The target is a toxin from Pseudomonadota bacteria, possibly a single domain of a larger protein.

Target sequence: MSGFSVSKAAYADIRGIASNTQKTWGIERRRRYLDGLNEKFEVLARMPEMSHERQDFVPPVRISHYEKHLIIYAHHGDGGILIIRVLHQNMDVTSQLSS

The site spans the toxin's N-terminal strand and neighboring helices. The binder is a 124-residue nanobody that meets it mainly through CDR3, with further contacts from CDR2 and the framework.

Starting nanobody: EVQVVESGGGLVQPGGSLRLSCAASGFSSSGVIDKMAWYRQAPGNQHERVAIIRRDGSAYYRDSVKGRFTISRDNAKNTGYLQMNSLKSEDTAVYYCATYLTPPNDDIPLTSYWGQGTQVTVSS

Computed backbone of the complex, before any changes:
């Protein structure tokens, strides 16, 4: 059984969020955010169909949320999930994935 | 290729003990297994985390197993263990080991790897 993988783009997304969180609210808030995000990724890995598959993207993706961010993910070929992006909730998901 | 293999499951009577092992291999020598966890799933139920241990040895347990189960790890061997004592019928499940990679000098979750599971059955 596979869990989750984080893409290079999602890793960069999270790194930026974590850095800004630390600058704005300090290291303890960074740690809480990342711990919660890790737990959310495992929840999604266990029940990936909790979120509807969005067919308006190619390839289709699923979208969930954590705090003020959207988690864009999909099934991985080995049975787990791939975290594609972690985007601020105010961002246009279509434009962020179309490039 | 990363592999995670559980062993040590079996059939025991209530009040008995089992020790589960989790062997992880295929990581680079510079890769860091930050955390190791044990999950379980009984028929008809969702997976639940039983215990988790960080690289520094700090551990957290589900309330229903505190005092009965002990998680440990051998960082040099990339191996984790779950000592299960005072087993109850409610502990019957497939037990899975999960390992979590993190980048060097970082705390950002990167990848989780799960084993195939090992069956634990507690029955008279």
């Amino acid at each position: 059984m596979s869990g989750f993988s984080v893409s290079k783009a999602a890793y960069a997304d999270i790194r930026g969020i974590a850095s800004n969180t630390q600058k704005t609210w300090g290291i303890e808030r960074r740690r809480r955010y990342l711990d919660g995000l890790n737990e959310k990724f495992e929840v999604l890995a266990r029940m990936p169909e909790m979120s509807h598959e969005r067919q308006d993207f190619v390839p289709p993706v699923r979208i969930s949320h954590y705090e003020k961010h959207l988690i864009i993910y999909a099934h991985h070929g080995d049975g787990g999930i791939l975290i594609i992006r972690v985007l601020h909730q105010n961002m246009d998901v279509t434009s962020q994935l179309s490039s | 290729e990363v592999q995670v293999v559980e062993s040590g499951g079996g059939l025991v009577q209530p009040g008995g003990s089992l020790r589960l092992s989790c062997a992880a291999s295929g990581f680079s020598s510079s890769g860091v297994i930050d955390k190791m966890a044990w999950y379980r799933q009984a028929p008809g139920n969702q997976h639940e985390r039983v215990a988790i241990i960080r690289r520094d040895g700090s551990a957290y347990y589900r309330d229903s197993v505190k005092g009965r189960f002990t998680i440990s790890r051998d960082n040099a061997k990339n191996t984790g263990y779950l000592q299960m004592n005072s087993l109850k019928s409610e502990d019957t499940a497939v037990y899975y080991c999960a390992t979590y990679l993190t980048p060097p000098n970082d705390d950002i979750p990167l990848t989780s790897y799960w084993g195939q599971g090992t069956q634990v059955t507690v029955s008279s």

Numbering runs sequentially along each chain, without an antibody scheme. All structures here are modeled, so every effect on binding is a prediction rather than a measurement. Each mutant is made from and compared with the baseline, the best nanobody so far.

## Mutant 1: position 32

V to I at position 32 leaves predicted binding about the same. Neither side chain at this CDR1 position keeps a contact with the target, so the added carbon probably has little to act on. The starting design remains the baseline.

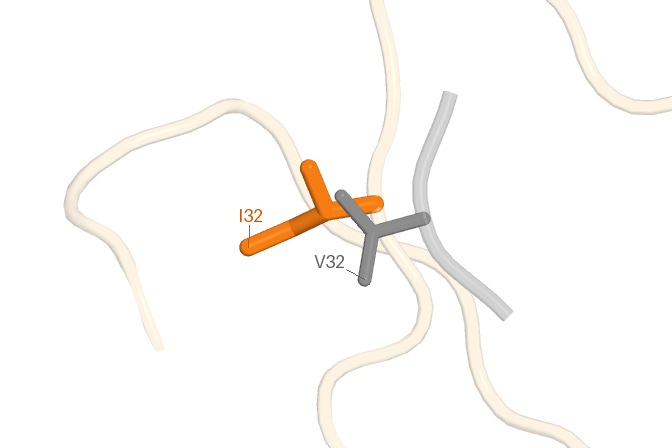
V to I at binder position 32, with the old side chain gray and the new one orange; target residues, otherwise blue, are too distant to appear. Throughout, dashed lines are the polar contacts of just the one model drawn; the text counts only contacts that most of the models share.

## Mutant 2: position 107

With D to I at position 107, the nanobody is expected to be a far weaker binder. D107 in CDR3 forms a salt bridge with target R30, whereas the mutant cannot be placed reliably on the toxin. Isoleucine offers arginine no countercharge, which likely explains the loss. D107 stays.

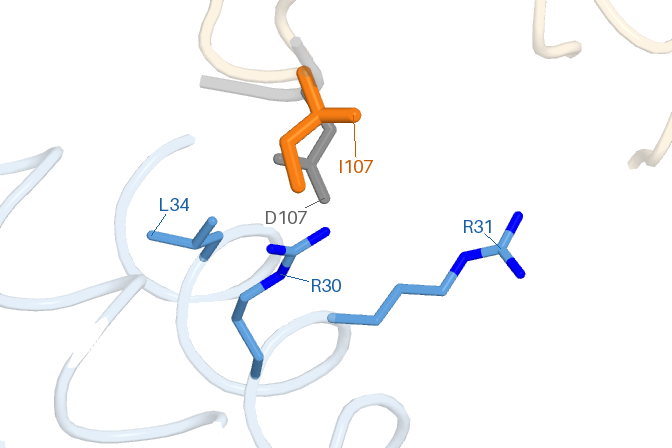
D to I at binder position 107, with target R30, R31 and L34.

## Mutant 3: positions 106 and 111

D to V at position 106 and T to I at position 111 give a mutant about as likely to bind, by the model. In CDR3, D106 has a hydrogen bond to target Y11 and a salt bridge to target R30; valine only grazes that tyrosine. I111 rests against target S5, which threonine merely brushes. The effects may be small or may cancel, and neither substitution is kept.

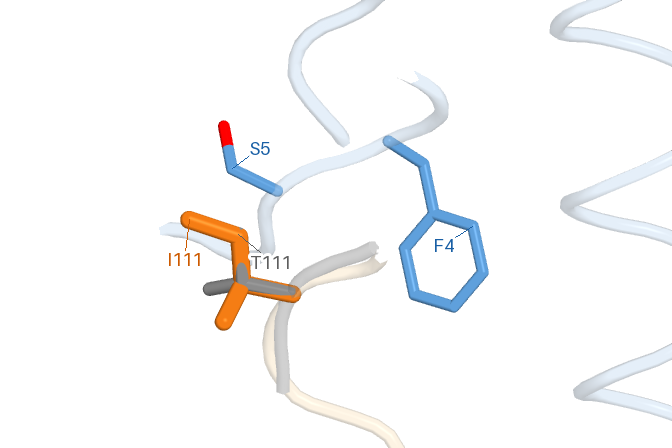
T to I at binder position 111, with target F4 and S5.

## Mutant 4: positions 107 and 108

D to M at position 107 plus I to M at position 108 makes binding far less likely, by the model. In the baseline, D107 pairs with target R30 while I108 nestles among target Y11, I14, R15 and L34. The mutant has no dependable binding geometry and is dropped. Losing the aspartate could suffice, so the effect of M108 is unknown.

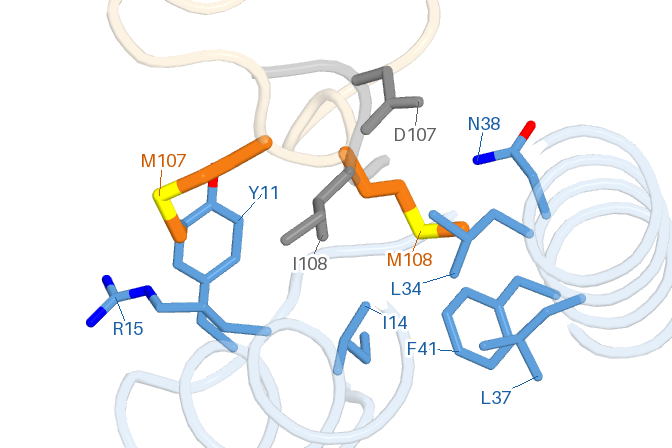
D to M at binder position 107 and I to M at 108, with target residues including Y11, I14, R15 and L34.

## Mutant 5: position 109

After P to L at position 109, the nanobody is expected to bind about equally well. Leucine lies against target F4 and N38 just as proline does, suggesting that this part of CDR3 can do without the proline ring. The baseline is unchanged.

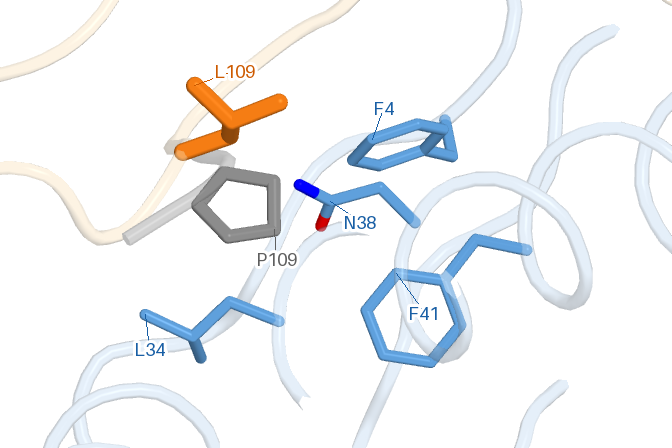
P to L at binder position 109, with target F4, L34, N38 and F41.

## Mutant 6: positions 35 and 106

The mutant with K to Q at position 35 and D to F at position 106 is expected to be a weaker binder. In CDR1, lysine skims target N38, and glutamine skims target D35 and N38. F106 leans on target Y11 but gives up the hydrogen bond to it and the salt bridge to target R30. Binder P103 and P109 also lose contact with target Y11 and F4, respectively. Mutant 3 loses the same D106 bonds at no net cost, so phenylalanine's bulk or the missing lysine may matter here. Both substitutions are discarded.

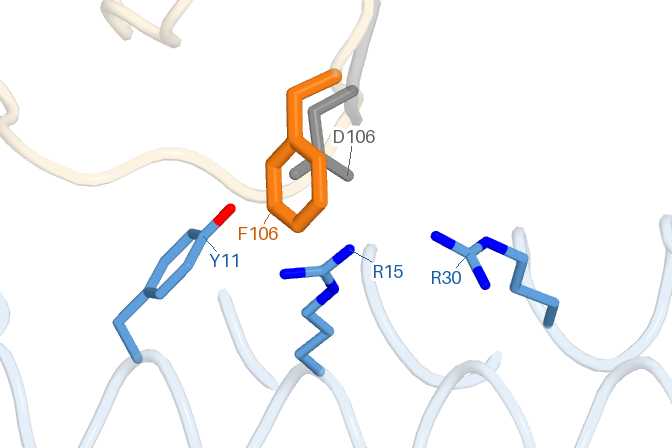
D to F at binder position 106, with target Y11, R15 and R30.

## Mutant 7: positions 107 and 109

Combining D to W at position 107 with P to Q at position 109 leaves the nanobody much less likely to bind, by the model. The original residues pair with target R30 and rest on target F4 and N38, respectively; the new contacts are too uncertain to read. The lost charge is again a plausible cause, and glutamine cannot be judged separately. The baseline holds.

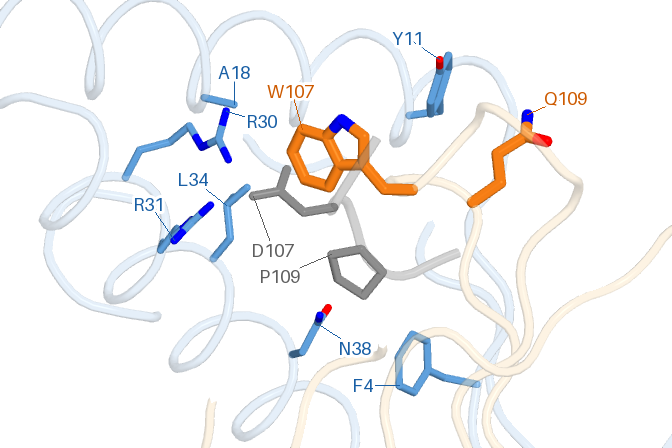
D to W at binder position 107 and P to Q at 109, with target residues including F4, R30, L34 and N38.

## Mutant 8: positions 107 and 110

D to Y at position 107 and L to Y at position 110 are expected to make a far weaker binder. Baseline L110 forms a backbone hydrogen bond with target V6, which tyrosine could in principle retain, but tyrosine cannot replace D107's salt bridge to target R30. No reliable complex emerges to distinguish the effects, and neither substitution is kept.

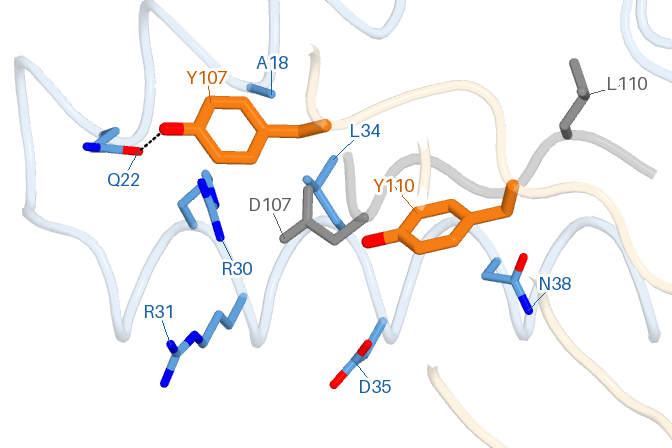
D to Y at binder position 107 and L to Y at 110, with target residues including R30, R31, L34 and N38.

## Mutant 9: position 112

S to F at position 112 makes the nanobody far less likely to bind, by the model. S112 in CDR3 sits against target F4, hydrogen bonds to its backbone through both main chain and side chain, and also bonds to target E42. Phenylalanine lacks the hydroxyl and probably crowds the strand. The mutant finds no settled placement and is dropped.

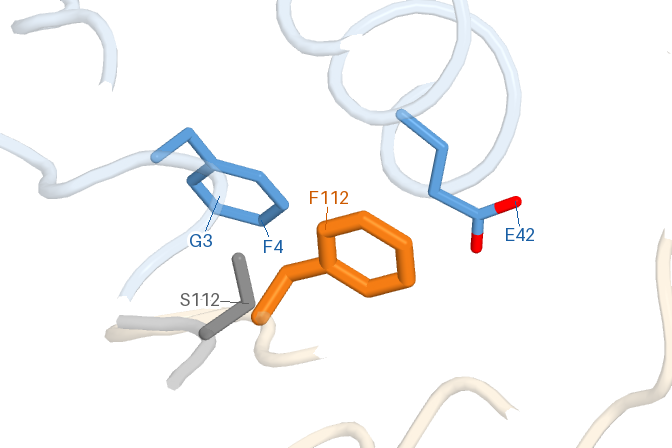
S to F at binder position 112, with target G3, F4 and E42.

## Mutant 10: position 112

With S to V at position 112, a much weaker binder is expected. Again the modeled complex is unreliable. Since even modestly sized valine fares badly, the position seems to need serine's hydroxyl for target F4 and E42, its compactness, or both. S112 stays.

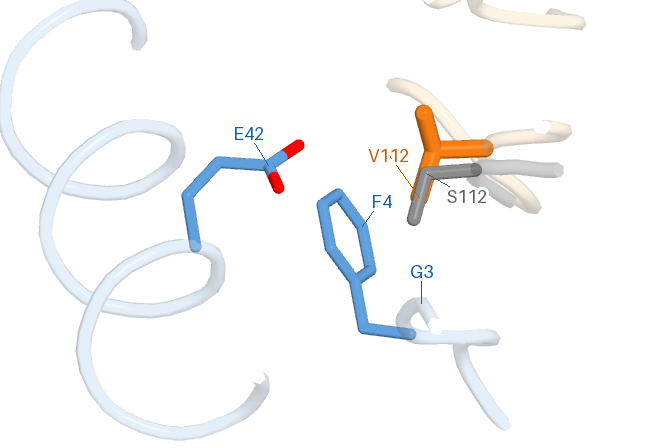
S to V at binder position 112, with target G3, F4 and E42.

## Mutant 11: position 60

Y to D at position 60 is expected to give a stronger binder. Neither residue at this CDR2 position touches the target consistently. Elsewhere, binder Q46 leaves target M47 and binder Y100 loses its hydrogen bond to target E42, so the contacts do not explain the gain. This mutant becomes the baseline.

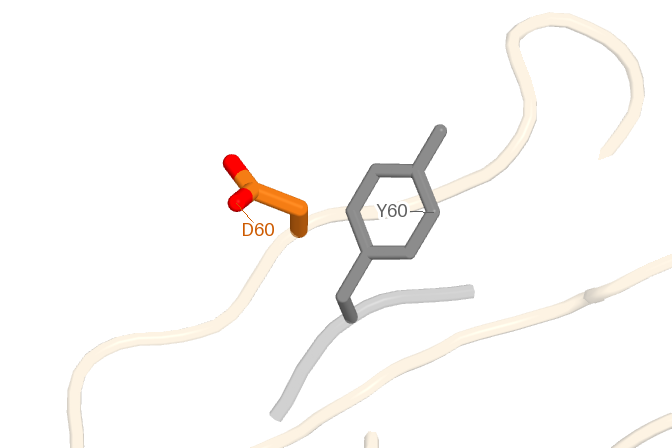
Y to D at binder position 60, with no target residue near enough to draw.

## Mutant 12: position 113

Y to P at position 113 renders binding far less likely, by the model. Y113 in CDR3 only brushes target M1, and the mutant's contacts cannot be assigned. Proline restricts the backbone and removes its amide hydrogen, which may disrupt the adjacent pairing of binder S112 with target F4. Y113 is retained.

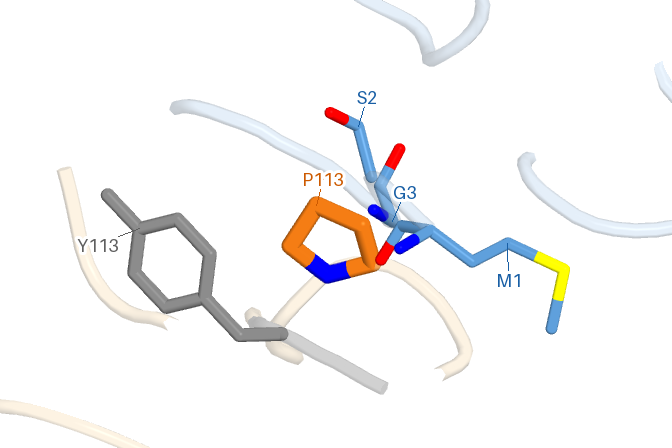
Y to P at binder position 113, overlaid on the baseline pose, with target M1, S2 and G3.

## Mutant 13: position 108

A nanobody carrying I to E at position 108 is expected to be a far weaker binder. I108 in CDR3 fits against target Y11, I14 and R15, while the mutant has no trustworthy placement. Burying a charge in this largely nonpolar patch probably costs more than the nearby arginine can repay. I108 stays.

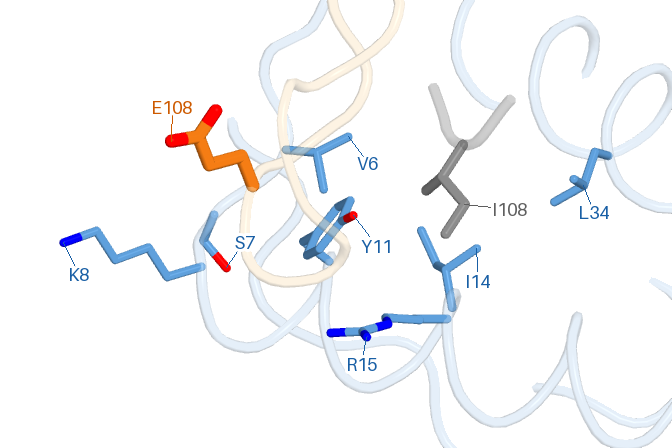
I to E at binder position 108, overlaid on the baseline pose, with target residues including Y11, I14, R15 and L34.

## Mutant 14: position 109

P to H at position 109 makes the nanobody less likely to bind, by the model. Proline contacts target F4, N38 and F41; histidine keeps the asparagine contact and adds a hydrogen bond there, but leaves both aromatic rings. Binder D106 also loses its salt bridge to target R30. Given that leucine is tolerated, this spot appears to prefer nonpolar side chains. P109 stays.

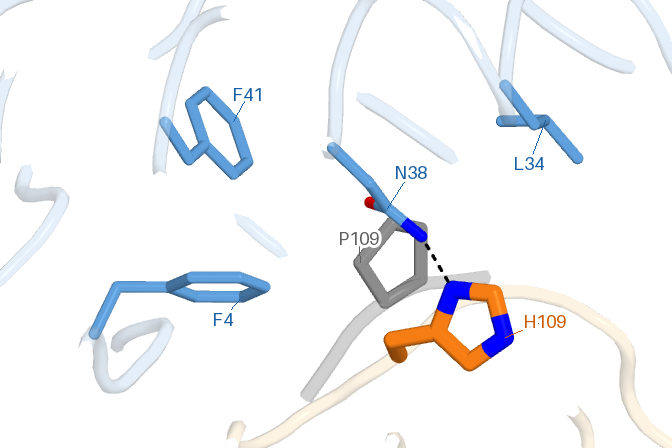
P to H at binder position 109, with target F4, L34, N38 and F41.

## Mutant 15: position 111

With T to S at position 111, the nanobody is expected to be a stronger binder. Threonine grazes target F4 and S5, whereas serine settles against target S5. Binder I108 and Y113 gain contacts with target L34 and S2, respectively, though binder L110 leaves target Y11. Isoleucine also reaches target S5 in mutant 3 without a net gain, so the benefit may come from a subtle reseating of CDR3. S111 joins D60 in the baseline.

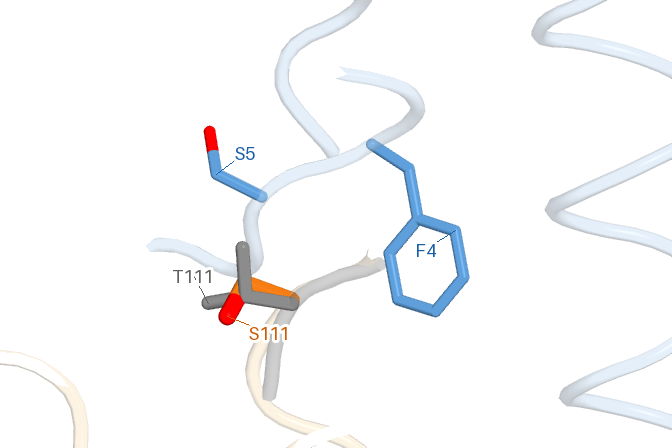
T to S at binder position 111, with target F4 and S5.

## Mutant 16: positions 31 and 102

G to L at position 31 together with T to G at position 102 makes binding more likely, by the model. These CDR1 and CDR3 positions have no lasting target contact before or after. Binder K35 now hydrogen bonds to target N38 and binder R54 meets target R31, while binder P109 leaves target F4 and F41. The loops may be rearranging, but neither substitution can be credited alone. Both enter the baseline.

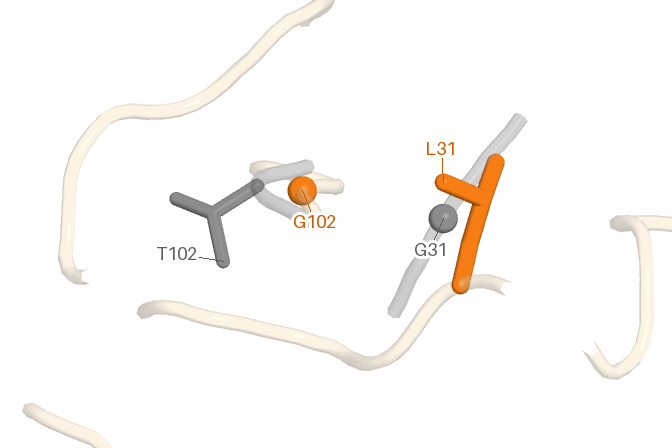
G to L at binder position 31 and T to G at 102, with no target residue near enough to draw.

## Mutant 17: position 110

L to V at position 110 leaves the nanobody about as likely to bind, by the model. Both residues touch target Y11 and form the backbone hydrogen bond with target V6, so the shorter side chain seems sufficient. The baseline keeps L110.

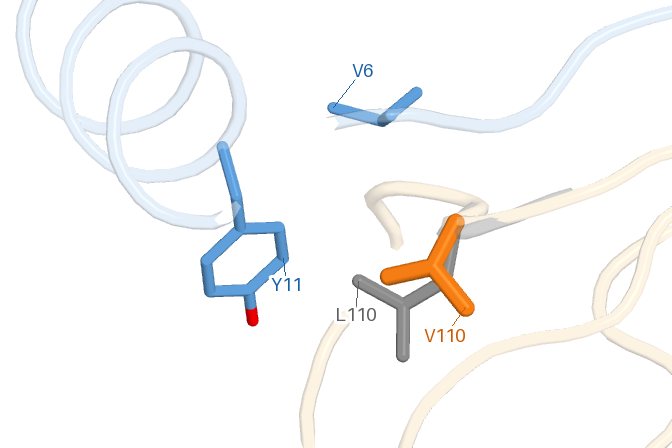
L to V at binder position 110, with target V6 and Y11.

## The resulting design

The best design is mutant 16, which is expected to be a far stronger binder than the start. It carries G to L at position 31, Y to D at position 60, T to G at position 102 and T to S at position 111.

Final nanobody: EVQVVESGGGLVQPGGSLRLSCAASGFSSSLVIDKMAWYRQAPGNQHERVAIIRRDGSADYRDSVKGRFTISRDNAKNTGYLQMNSLKSEDTAVYYCATYLGPPNDDIPLSSYWGQGTQVTVSS

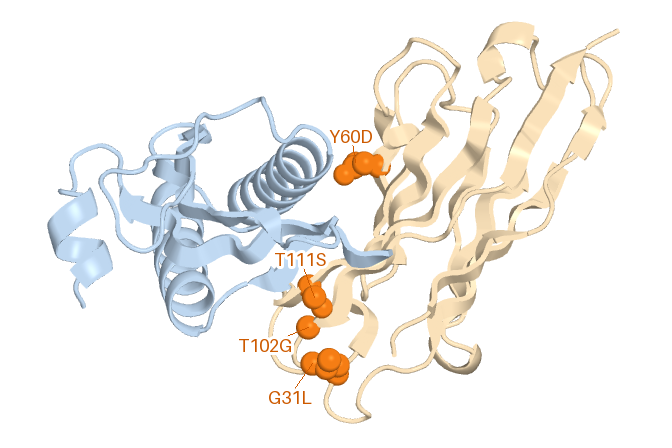
The final complex, with the target pale blue, the binder pale orange and side chains that differ from the start as orange spheres.

## What this target wants

The predictions favor a CDR3 that grips the toxin's helices and pairs with its N-terminal strand. On the helices, that means aspartate at binder position 107 for target R30, a hydrophobic residue such as isoleucine at 108 for target Y11, I14, R15 and L34, and proline or leucine at 109. Along the strand, they favor leucine or valine at binder position 110 and serine at both 111 and 112. Binder Y100 and W114 add aromatic contacts around target E42, and binder K35, R54 and R49 pair with target D35 or E39, though their individual contributions are untested. Binder D60 and the L31 and G102 pair are also favored, apparently through indirect effects.

The predictions argue against trading the charge at binder position 107 for a nonpolar or aromatic side chain, and against glutamate at 108, histidine at 109, larger nonpolar residues at 112 and proline at 113.